A nanobody interface on the PPIase domain of mouse FKBP14

The surface this nanobody covers on the FKBP-type domain of mouse peptidyl-prolyl cis-trans isomerase FKBP14 spans several strands, neighbouring loops and helical segments. It presents a mixture of aromatic, aliphatic, polar and charged side chains. All structures and outcomes described here are computed from models of the interface, not measured.

Target sequence: GDLMLVHYEGYLEKDGSLFHSTHKHNNGQPVWFTLGILEVLKGWDQGLKGMCVGEKRKLTVPPALGYGKEGKGKIPPESTLIFNIDLLEIR

Starting nanobody: EVQLVESGGGLVQPGRSLTLSCAASGSPISTNFVGWYRQAPGKQRELVAAIKGGILIYADSVKGRFTISRDNAKNSIYLQMNSLRPEDTALYYCARQIPNRLHYVYWGQGTQVTVSS

The two are predicted to dock like this:
Amino acid sequence: GDLMLVHYEGYLEKDGSLFHSTHKHNNGQPVWFTLGILEVLKGWDQGLKGMCVGEKRKLTVPPALGYGKEGKGKIPPESTLIFNIDLLEIR
Amino acid sequence: EVQLVESGGGLVQPGRSLTLSCAASGSPISTNFVGWYRQAPGKQRELVAAIKGGILIYADSVKGRFTISRDNAKNSIYLQMNSLRPEDTALYYCARQIPNRLHYVYWGQGTQVTVSS
């Protein structure tokens, strides 16, 4: 239920390609989200539990906890995703 | 299709007020993160004010002077800017995060606010 502020980078595990970076693709701005309400990927809701301000965490998100068989935009079907997440603030 | 259209910018004297508006198209903004950012020449873009759920966020430099609000029926967000100072001069951007699980941020084109001494 916490409102979190993060920077992140997302990669496709298969080939290591970057599909998004808040630094590069979001005008340098981190993003806000509420943890635990499926506003973000299931892999994030599960993987970011207990994260502390200032912590950097790497998540490996299998398709079942990500975008599954359908994919999304730059993310092909059945993709395992790797995220580097830097927690800046909790409100 | 998602679009954000800012309006209400202009040239004003220090100490005066402006109201910025941002009309959103597409899905309702009611539960989204919505906010105003600004970018002065040669500086990084910075958060000015935002709404997420029942939480209001303001930059320290604008607390007590600026007020963010949202009108869900008009799918619009507003920034009331009072007691404007020359350092508030910037291009002001409306932004929203649509819960698409990647949390891509959608940006408006910006509206210029110039506070001339």

Numbering is sequential along each chain and follows no antibody scheme. Each mutant is made from, and compared with, the current lead, initially the starting nanobody. Mutated residues always belong to the binder, and the partners they contact belong to the target.

(1) Arg101 to Glu reverses the charge of a CDR3 residue resting against Leu41 and Tyr67. Predicted binding is preserved, and the lead is unchanged. Glu101 forms a salt bridge with Lys72, which may offset the lost packing.

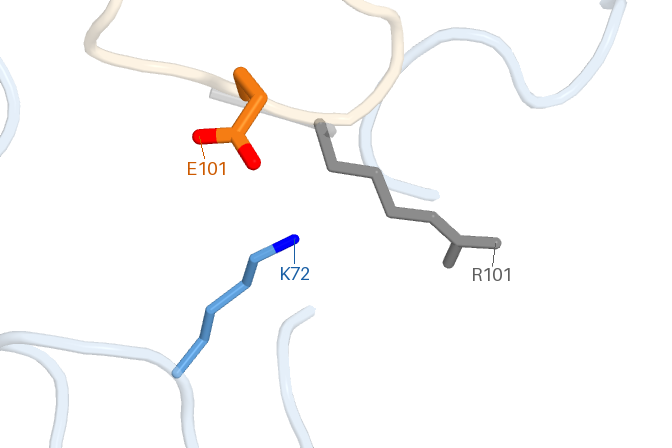
Arg101 to Glu near target Lys72, with the old binder laid onto the new pose, the old side chain gray, the new one orange and target residues blue. Only one of the repeated predictions is pictured each time, with dashes for its possible hydrogen bonds; the text counts only contacts that most of the models share.

(2) Asn100 to Gly removes the side chain of a CDR3 residue whose backbone hydrogen-bonds to Tyr67. The mutant is expected to come out level with the current lead and is not retained. Gly100 bonds backbone to backbone with Glu39 instead, suggesting that the asparagine side chain is dispensable.

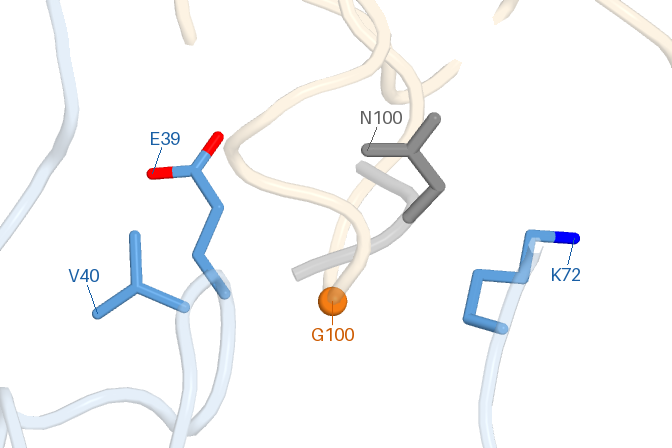
Asn100 to Gly, with target Glu39, Val40 and Lys72.

(3) His103 to Arg replaces a CDR3 ring that touches target Phe33 and Glu39 and hydrogen-bonds to the latter. The modelled complex seems just as tightly bound, so histidine stays. Arg103 lies against Val31 and bonds to the Glu39 backbone, apparently an even exchange.

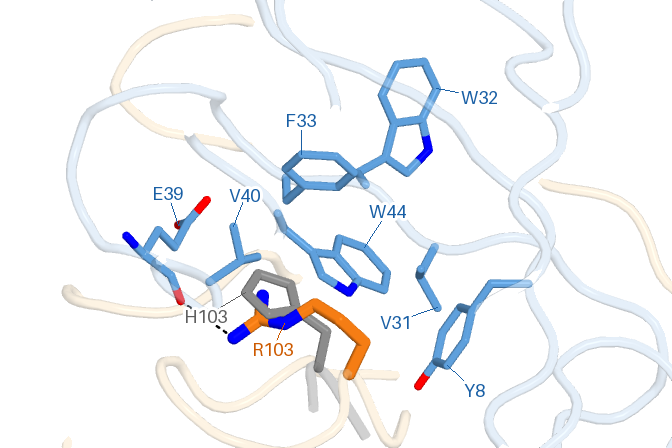
His103 to Arg, with target Val31, Phe33 and Glu39.

(4) Asn100 to Trp puts a large ring at the position whose backbone bonds to Tyr67. Computed binding is essentially unchanged, and the mutation is set aside. Trp100 only grazes Tyr67 and Lys72, while binder Ile57 loses contact with Arg91. The added bulk seems to find little to rest on.

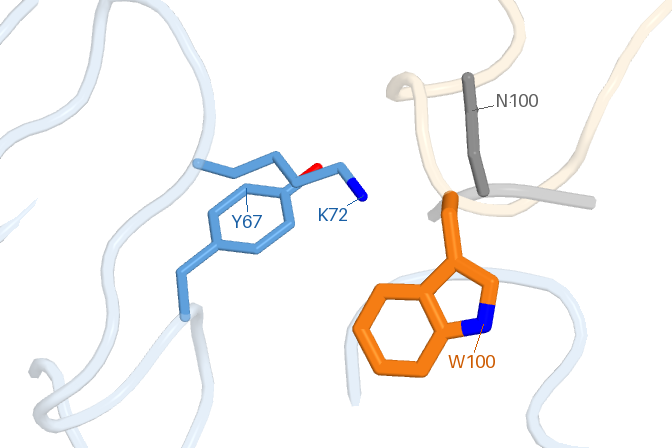
Asn100 to Trp, with target Tyr67 and Lys72.

(5) Ile57 to Asp introduces a charge where CDR2 lies against Trp32 and Arg91. This mutant is predicted to fall far behind the current lead and is dropped. It cannot be placed reliably on the target, so its contacts are unknown. A short carboxylate is plausibly a poor substitute for a hydrocarbon beside the Trp32 ring, even with an arginine nearby.

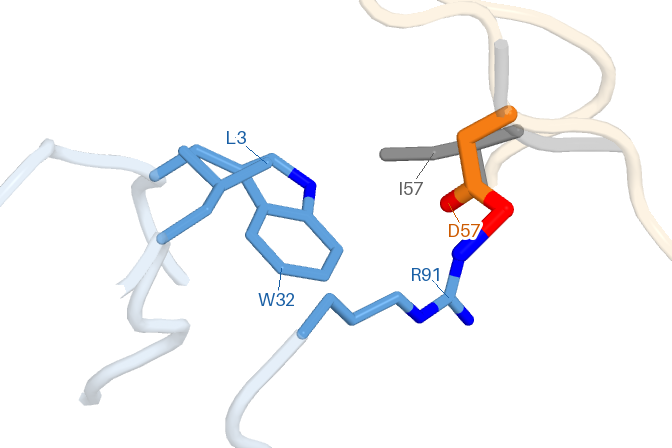
Ile57 to Asp, with target Leu3, Trp32 and Arg91.

(6) Tyr104 to Glu exchanges a CDR3 ring that contacts His20 for an acid. The modelled complex seems more tightly bound, and the mutant becomes the current lead. Glu104 forms a salt bridge with Lys72, a pairing that probably offers more than the ring's contact did.

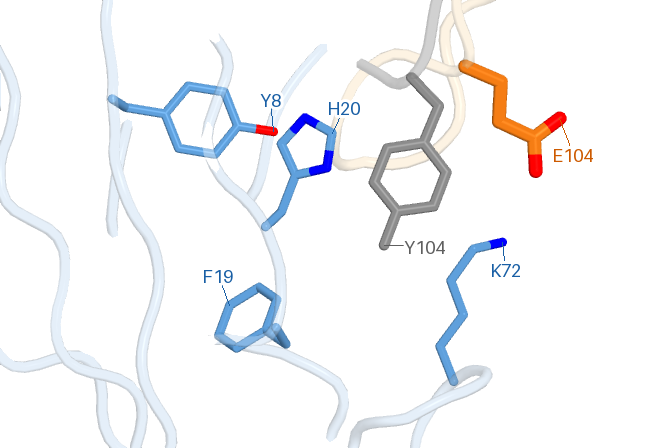
Tyr104 to Glu, with target His20 and Lys72.

(7) Ile55 to Leu in CDR2 accompanies Arg101 to Lys and Val105 to Ser in CDR3. In the lead, Ile55 touches Leu3, Val105 touches Asn26, and Arg101 rests on Leu41 and Tyr67 with a backbone bond to Leu41. Predicted binding is impaired, and none is kept. Leu55 only brushes Leu3 and Arg91, Lys101 keeps the packing without the bond, and Ser105 hydrogen-bonds to Asn26. Binder Lys52 and Trp107 lose their bonds to Thr34 and Asn26, respectively. These losses seem to outweigh gains elsewhere, but no single mutation can be blamed.

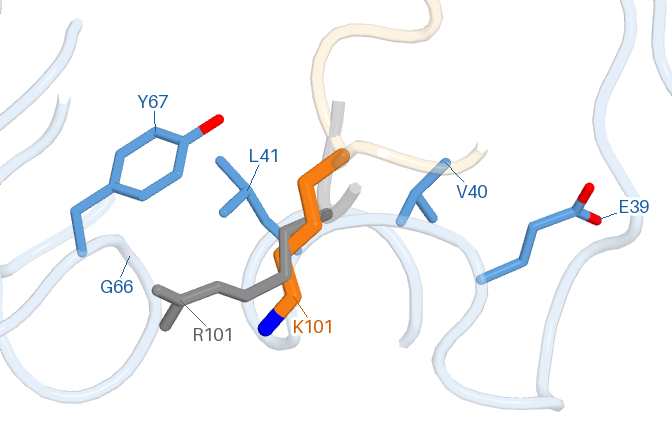
Arg101 to Lys, with target Leu41, Gly66 and Tyr67.

(8) His103 to Phe removes the polar atoms from a ring that now contacts target Val31 and Phe33. The mutant is expected to come out ahead, and it becomes the current lead. Phe103 keeps both partners and adds Tyr8, Val40 and Trp44, while binder Leu102 also gains packing against Tyr8. This largely hydrophobic pocket probably suits a nonpolar side chain better than histidine or arginine.

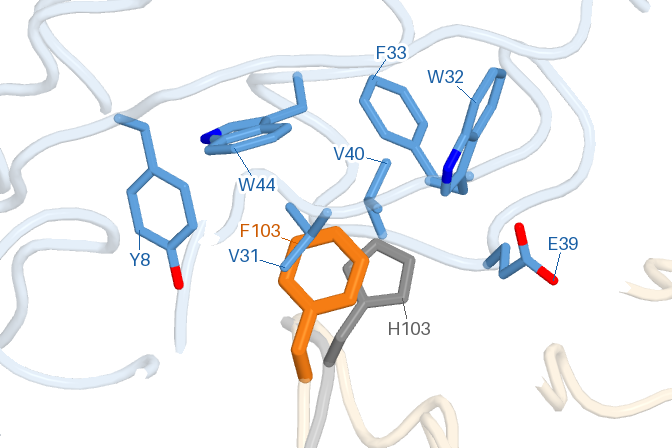
His103 to Phe, with target Tyr8, Val31, Phe33, Val40 and Trp44.

(9) Pro99 to His alters a CDR3 residue lying against Glu39. The complex seems more tightly bound in the model, and the mutation is carried forward. His99 retains that contact and hydrogen-bonds to the Trp32 backbone. The salt bridge from binder Glu104 to Lys72, absent in the preceding lead's model, reappears. Either interaction could contribute.

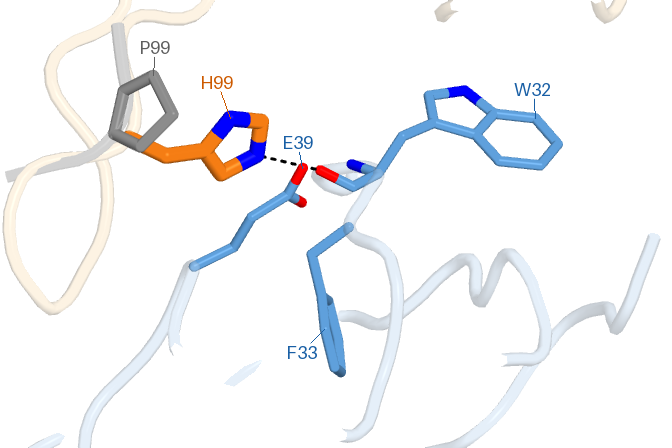
Pro99 to His, with target Trp32, Phe33 and Glu39.

(10) Lys52 to Asn in CDR2 is combined with Gln97 to Tyr and Val105 to Tyr in CDR3. Lys52 touches Leu3, bonds to Thr34 and forms a salt bridge with Glu39; Gln97 contacts Val31 and Trp32 and bonds to the Trp32 backbone; Val105 touches Asn26. Computed binding is weakened, so the lead stands. Asn52 keeps its partners but replaces the salt bridge with a hydrogen bond, and Tyr97 retains only Val31. Binder His99 also loses its bond to Trp32. Tyr105 adds contacts with His20 and Val31, apparently too little to compensate, although the individual effects are unresolved.

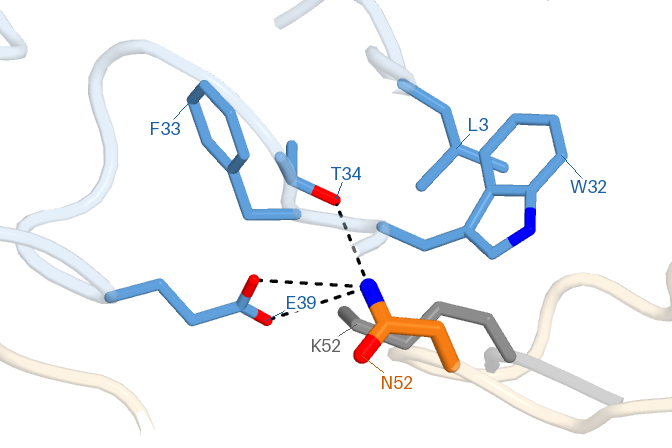
Lys52 to Asn, with target Leu3, Thr34 and Glu39.

(11) Leu102 to Lys places a charge at a CDR3 position nestled among Val40, Leu41, Trp44 and Phe83. The mutant is predicted to trail the current lead and is discarded. Lys102 contacts only Lys72, neighbouring binder residues lose backbone bonds, and binder Arg101 approaches the like-charged target Lys42. The hydrophobic pocket probably excludes the charge, disturbing the loop.

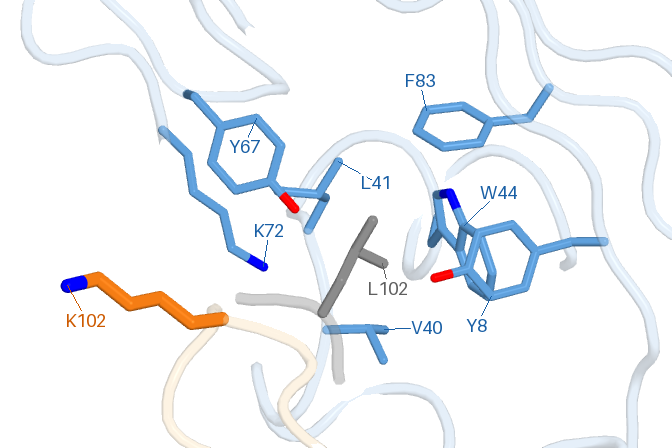
Leu102 to Lys, with target Val40, Leu41, Trp44, Lys72 and Phe83.

(12) Arg101 to Asp, Phe103 to Gly and Val105 to Thr together alter the CDR3 contacts with Leu41 and Tyr67, the hydrophobic pocket, and Asn26, respectively. The modelled complex seems far more loosely bound, and the set is rejected. Asp101 pairs with Lys72, which binder Glu104 relinquishes, and Thr105 bonds to Asn26. Gly103 scarcely reaches Val31 and Trp32. Removing the ring from the pocket is a likely cause, though it is not isolated here.

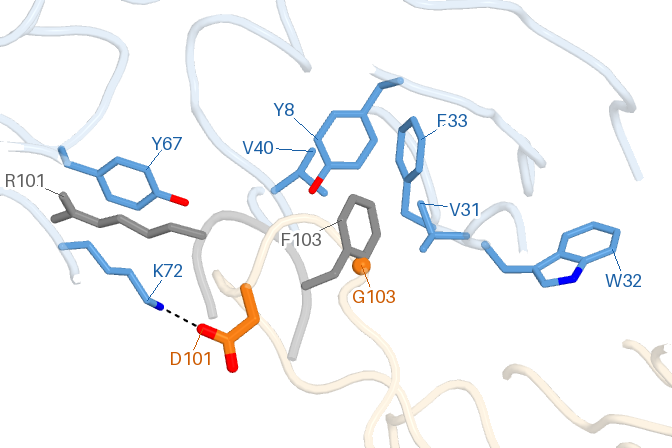
Phe103 to Gly and Arg101 to Asp, with target Val31, Trp32, Tyr67 and Lys72.

(13) Arg101 to Tyr puts an aromatic side chain where arginine meets Leu41 and Tyr67. Predicted binding is maintained, and arginine stays. Tyr101 keeps both contacts and the backbone bond to Leu41 and also reaches Lys72, while binder His99 and Asn100 lose hydrogen bonds. As with glutamate, the side chain's identity appears to matter little.

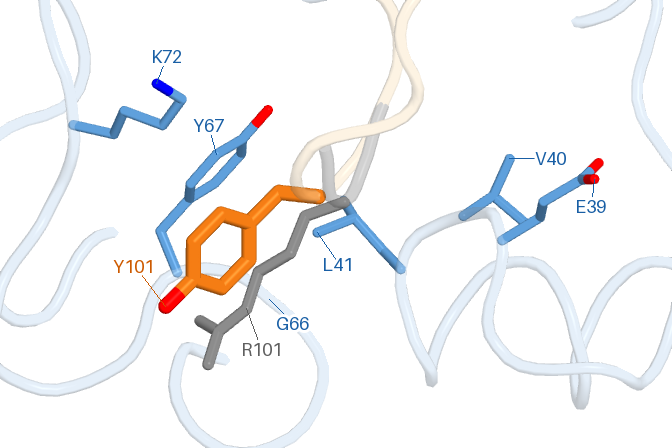
Arg101 to Tyr, with target Leu41, Tyr67 and Lys72.

(14) Binder Phe33 to Val in CDR1 joins Gln97 to Arg and Phe103 to Leu. The CDR1 ring rests on Trp32, Gln97 engages Val31 and Trp32, and Phe103 occupies the pocket. The mutant is expected to rank far below the current lead and is not kept. No dependable binding geometry emerges, so contacts cannot apportion the effect, although changing both of these Trp32 partners may contribute.

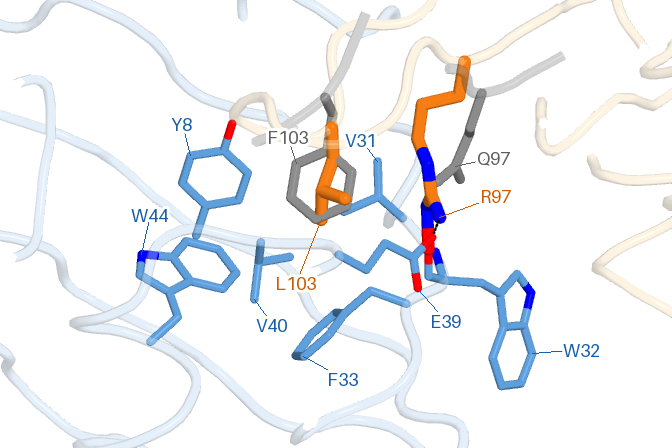
Phe103 to Leu and Gln97 to Arg, with target Val31, Trp32 and Phe33.

(15) Phe103 to Tyr adds a hydroxyl to the ring surrounded by target Tyr8, Val31, Phe33, Val40 and Trp44. The predicted complex seems much more loosely bound, so phenylalanine stays. Tyr103 loses Tyr8 and Trp44, touches Trp32, and bonds to the target backbone at Trp32 and Phe33. Those bonds may not repay the cost of burying a polar group and accommodating a longer side chain.

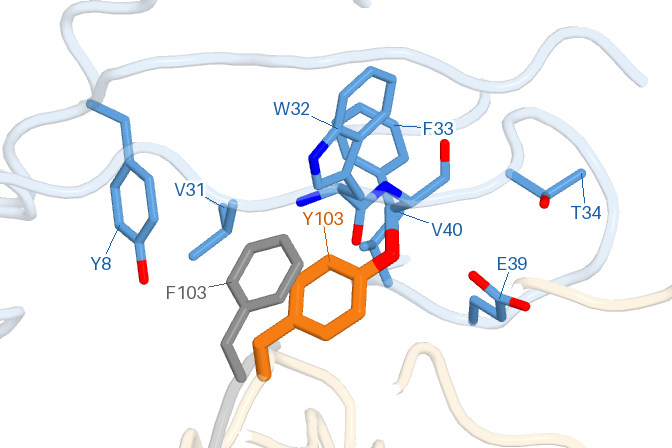
Phe103 to Tyr, with target Val31, Trp32, Phe33 and Val40.

(16) Ile55 to Thr makes the CDR2 residue beside Leu3 smaller and more polar. Modelled binding is preserved, leaving the lead as it is. Thr55 still contacts Leu3, perhaps because it shares isoleucine's branching close to the backbone.

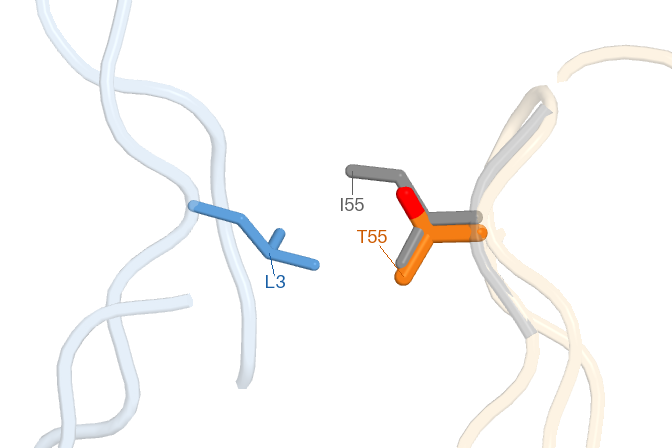
Ile55 to Thr, with target Leu3.

(17) Phe103 to Met replaces the ring in the hydrophobic pocket with a flexible chain. The mutant is predicted to come out behind the current lead and is dropped. Met103 keeps every pocket partner except Tyr8, but binder Leu102 loses Leu41 and Phe83, and binder His99 loses its bond to Trp32. Methionine may support the surrounding loop less well.

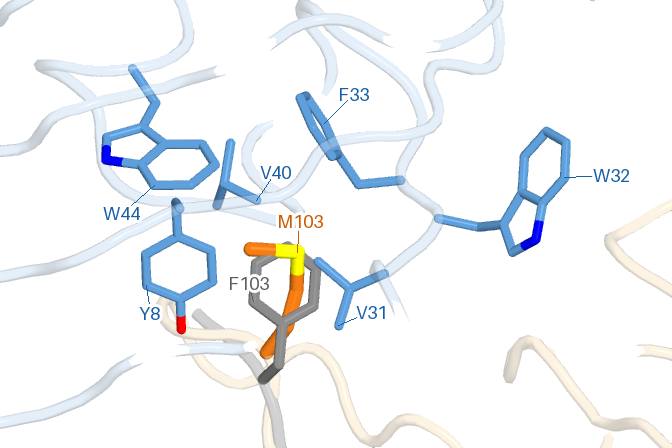
Phe103 to Met, with target Tyr8, Val31, Phe33, Val40 and Trp44.

(18) Gln97 to Glu, His99 to Pro and Phe103 to Ile are made together. Gln97 contacts Val31 and Trp32, His99 contacts Glu39, both bond to the Trp32 backbone, and Phe103 sits in the pocket. The modelled complex seems more tightly bound, and this mutant becomes the current lead. Glu97 preserves glutamine's interactions, Pro99 keeps only Glu39, and Ile103 touches target Val31, Phe33 and Val40. The contacts do not explain the gain, and no one mutation can be credited.

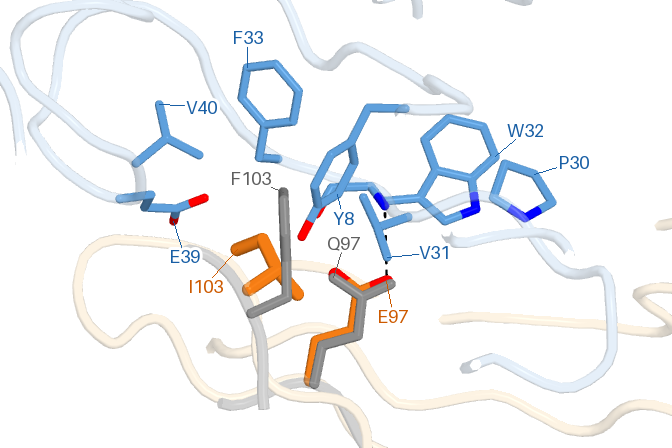
Phe103 to Ile and Gln97 to Glu, with target Val31, Trp32, Phe33 and Val40.

Mutant 18 is the best design overall, with predicted binding far better than that of the starting nanobody. Since position 99 returns to proline, its net mutations are Gln97 to Glu, His103 to Ile and Tyr104 to Glu.

Final sequence: EVQLVESGGGLVQPGRSLTLSCAASGSPISTNFVGWYRQAPGKQRELVAAIKGGILIYADSVKGRFTISRDNAKNSIYLQMNSLRPEDTALYYCAREIPNRLIEVYWGQGTQVTVSS

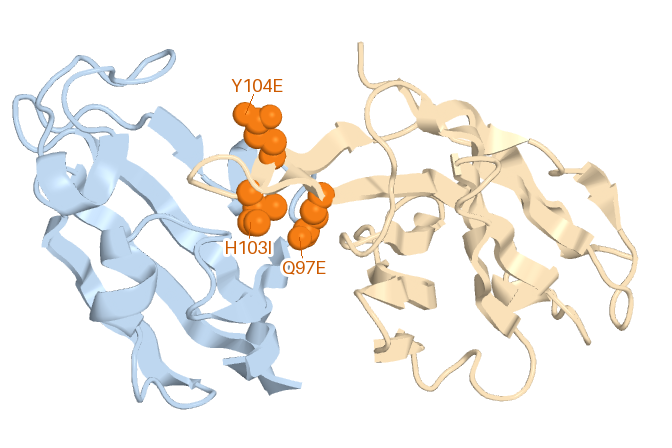
The whole final complex, with the target pale blue, the binder pale orange and side chains that differ from the start as orange spheres.

The predictions favor a binder whose CDR3 presents nonpolar side chains to the target's hydrophobic pocket. Leucine suits position 102, against Tyr8, Val40, Leu41, Trp44 and Phe83. Position 103 does best with phenylalanine, or with isoleucine alongside Glu97 and Pro99. An acid at 104 is favored for pairing with Lys72, and glutamine or glutamate at 97 maintains the bond to the Trp32 backbone.

Around this core, the best models keep binder Phe33 and Ile57 against Trp32, binder Lys52 paired with Glu39, and framework Tyr37, Arg45 and Trp107 along the target loop from Asn26 to Gln29. Positions 100 and 101 tolerate varied single substitutions, and 55 accepts threonine. The predictions disfavor aspartate at 57, lysine at 102, and methionine or especially tyrosine at 103, where added hydrogen bonds appear to be no substitute for a well-fitted nonpolar side chain.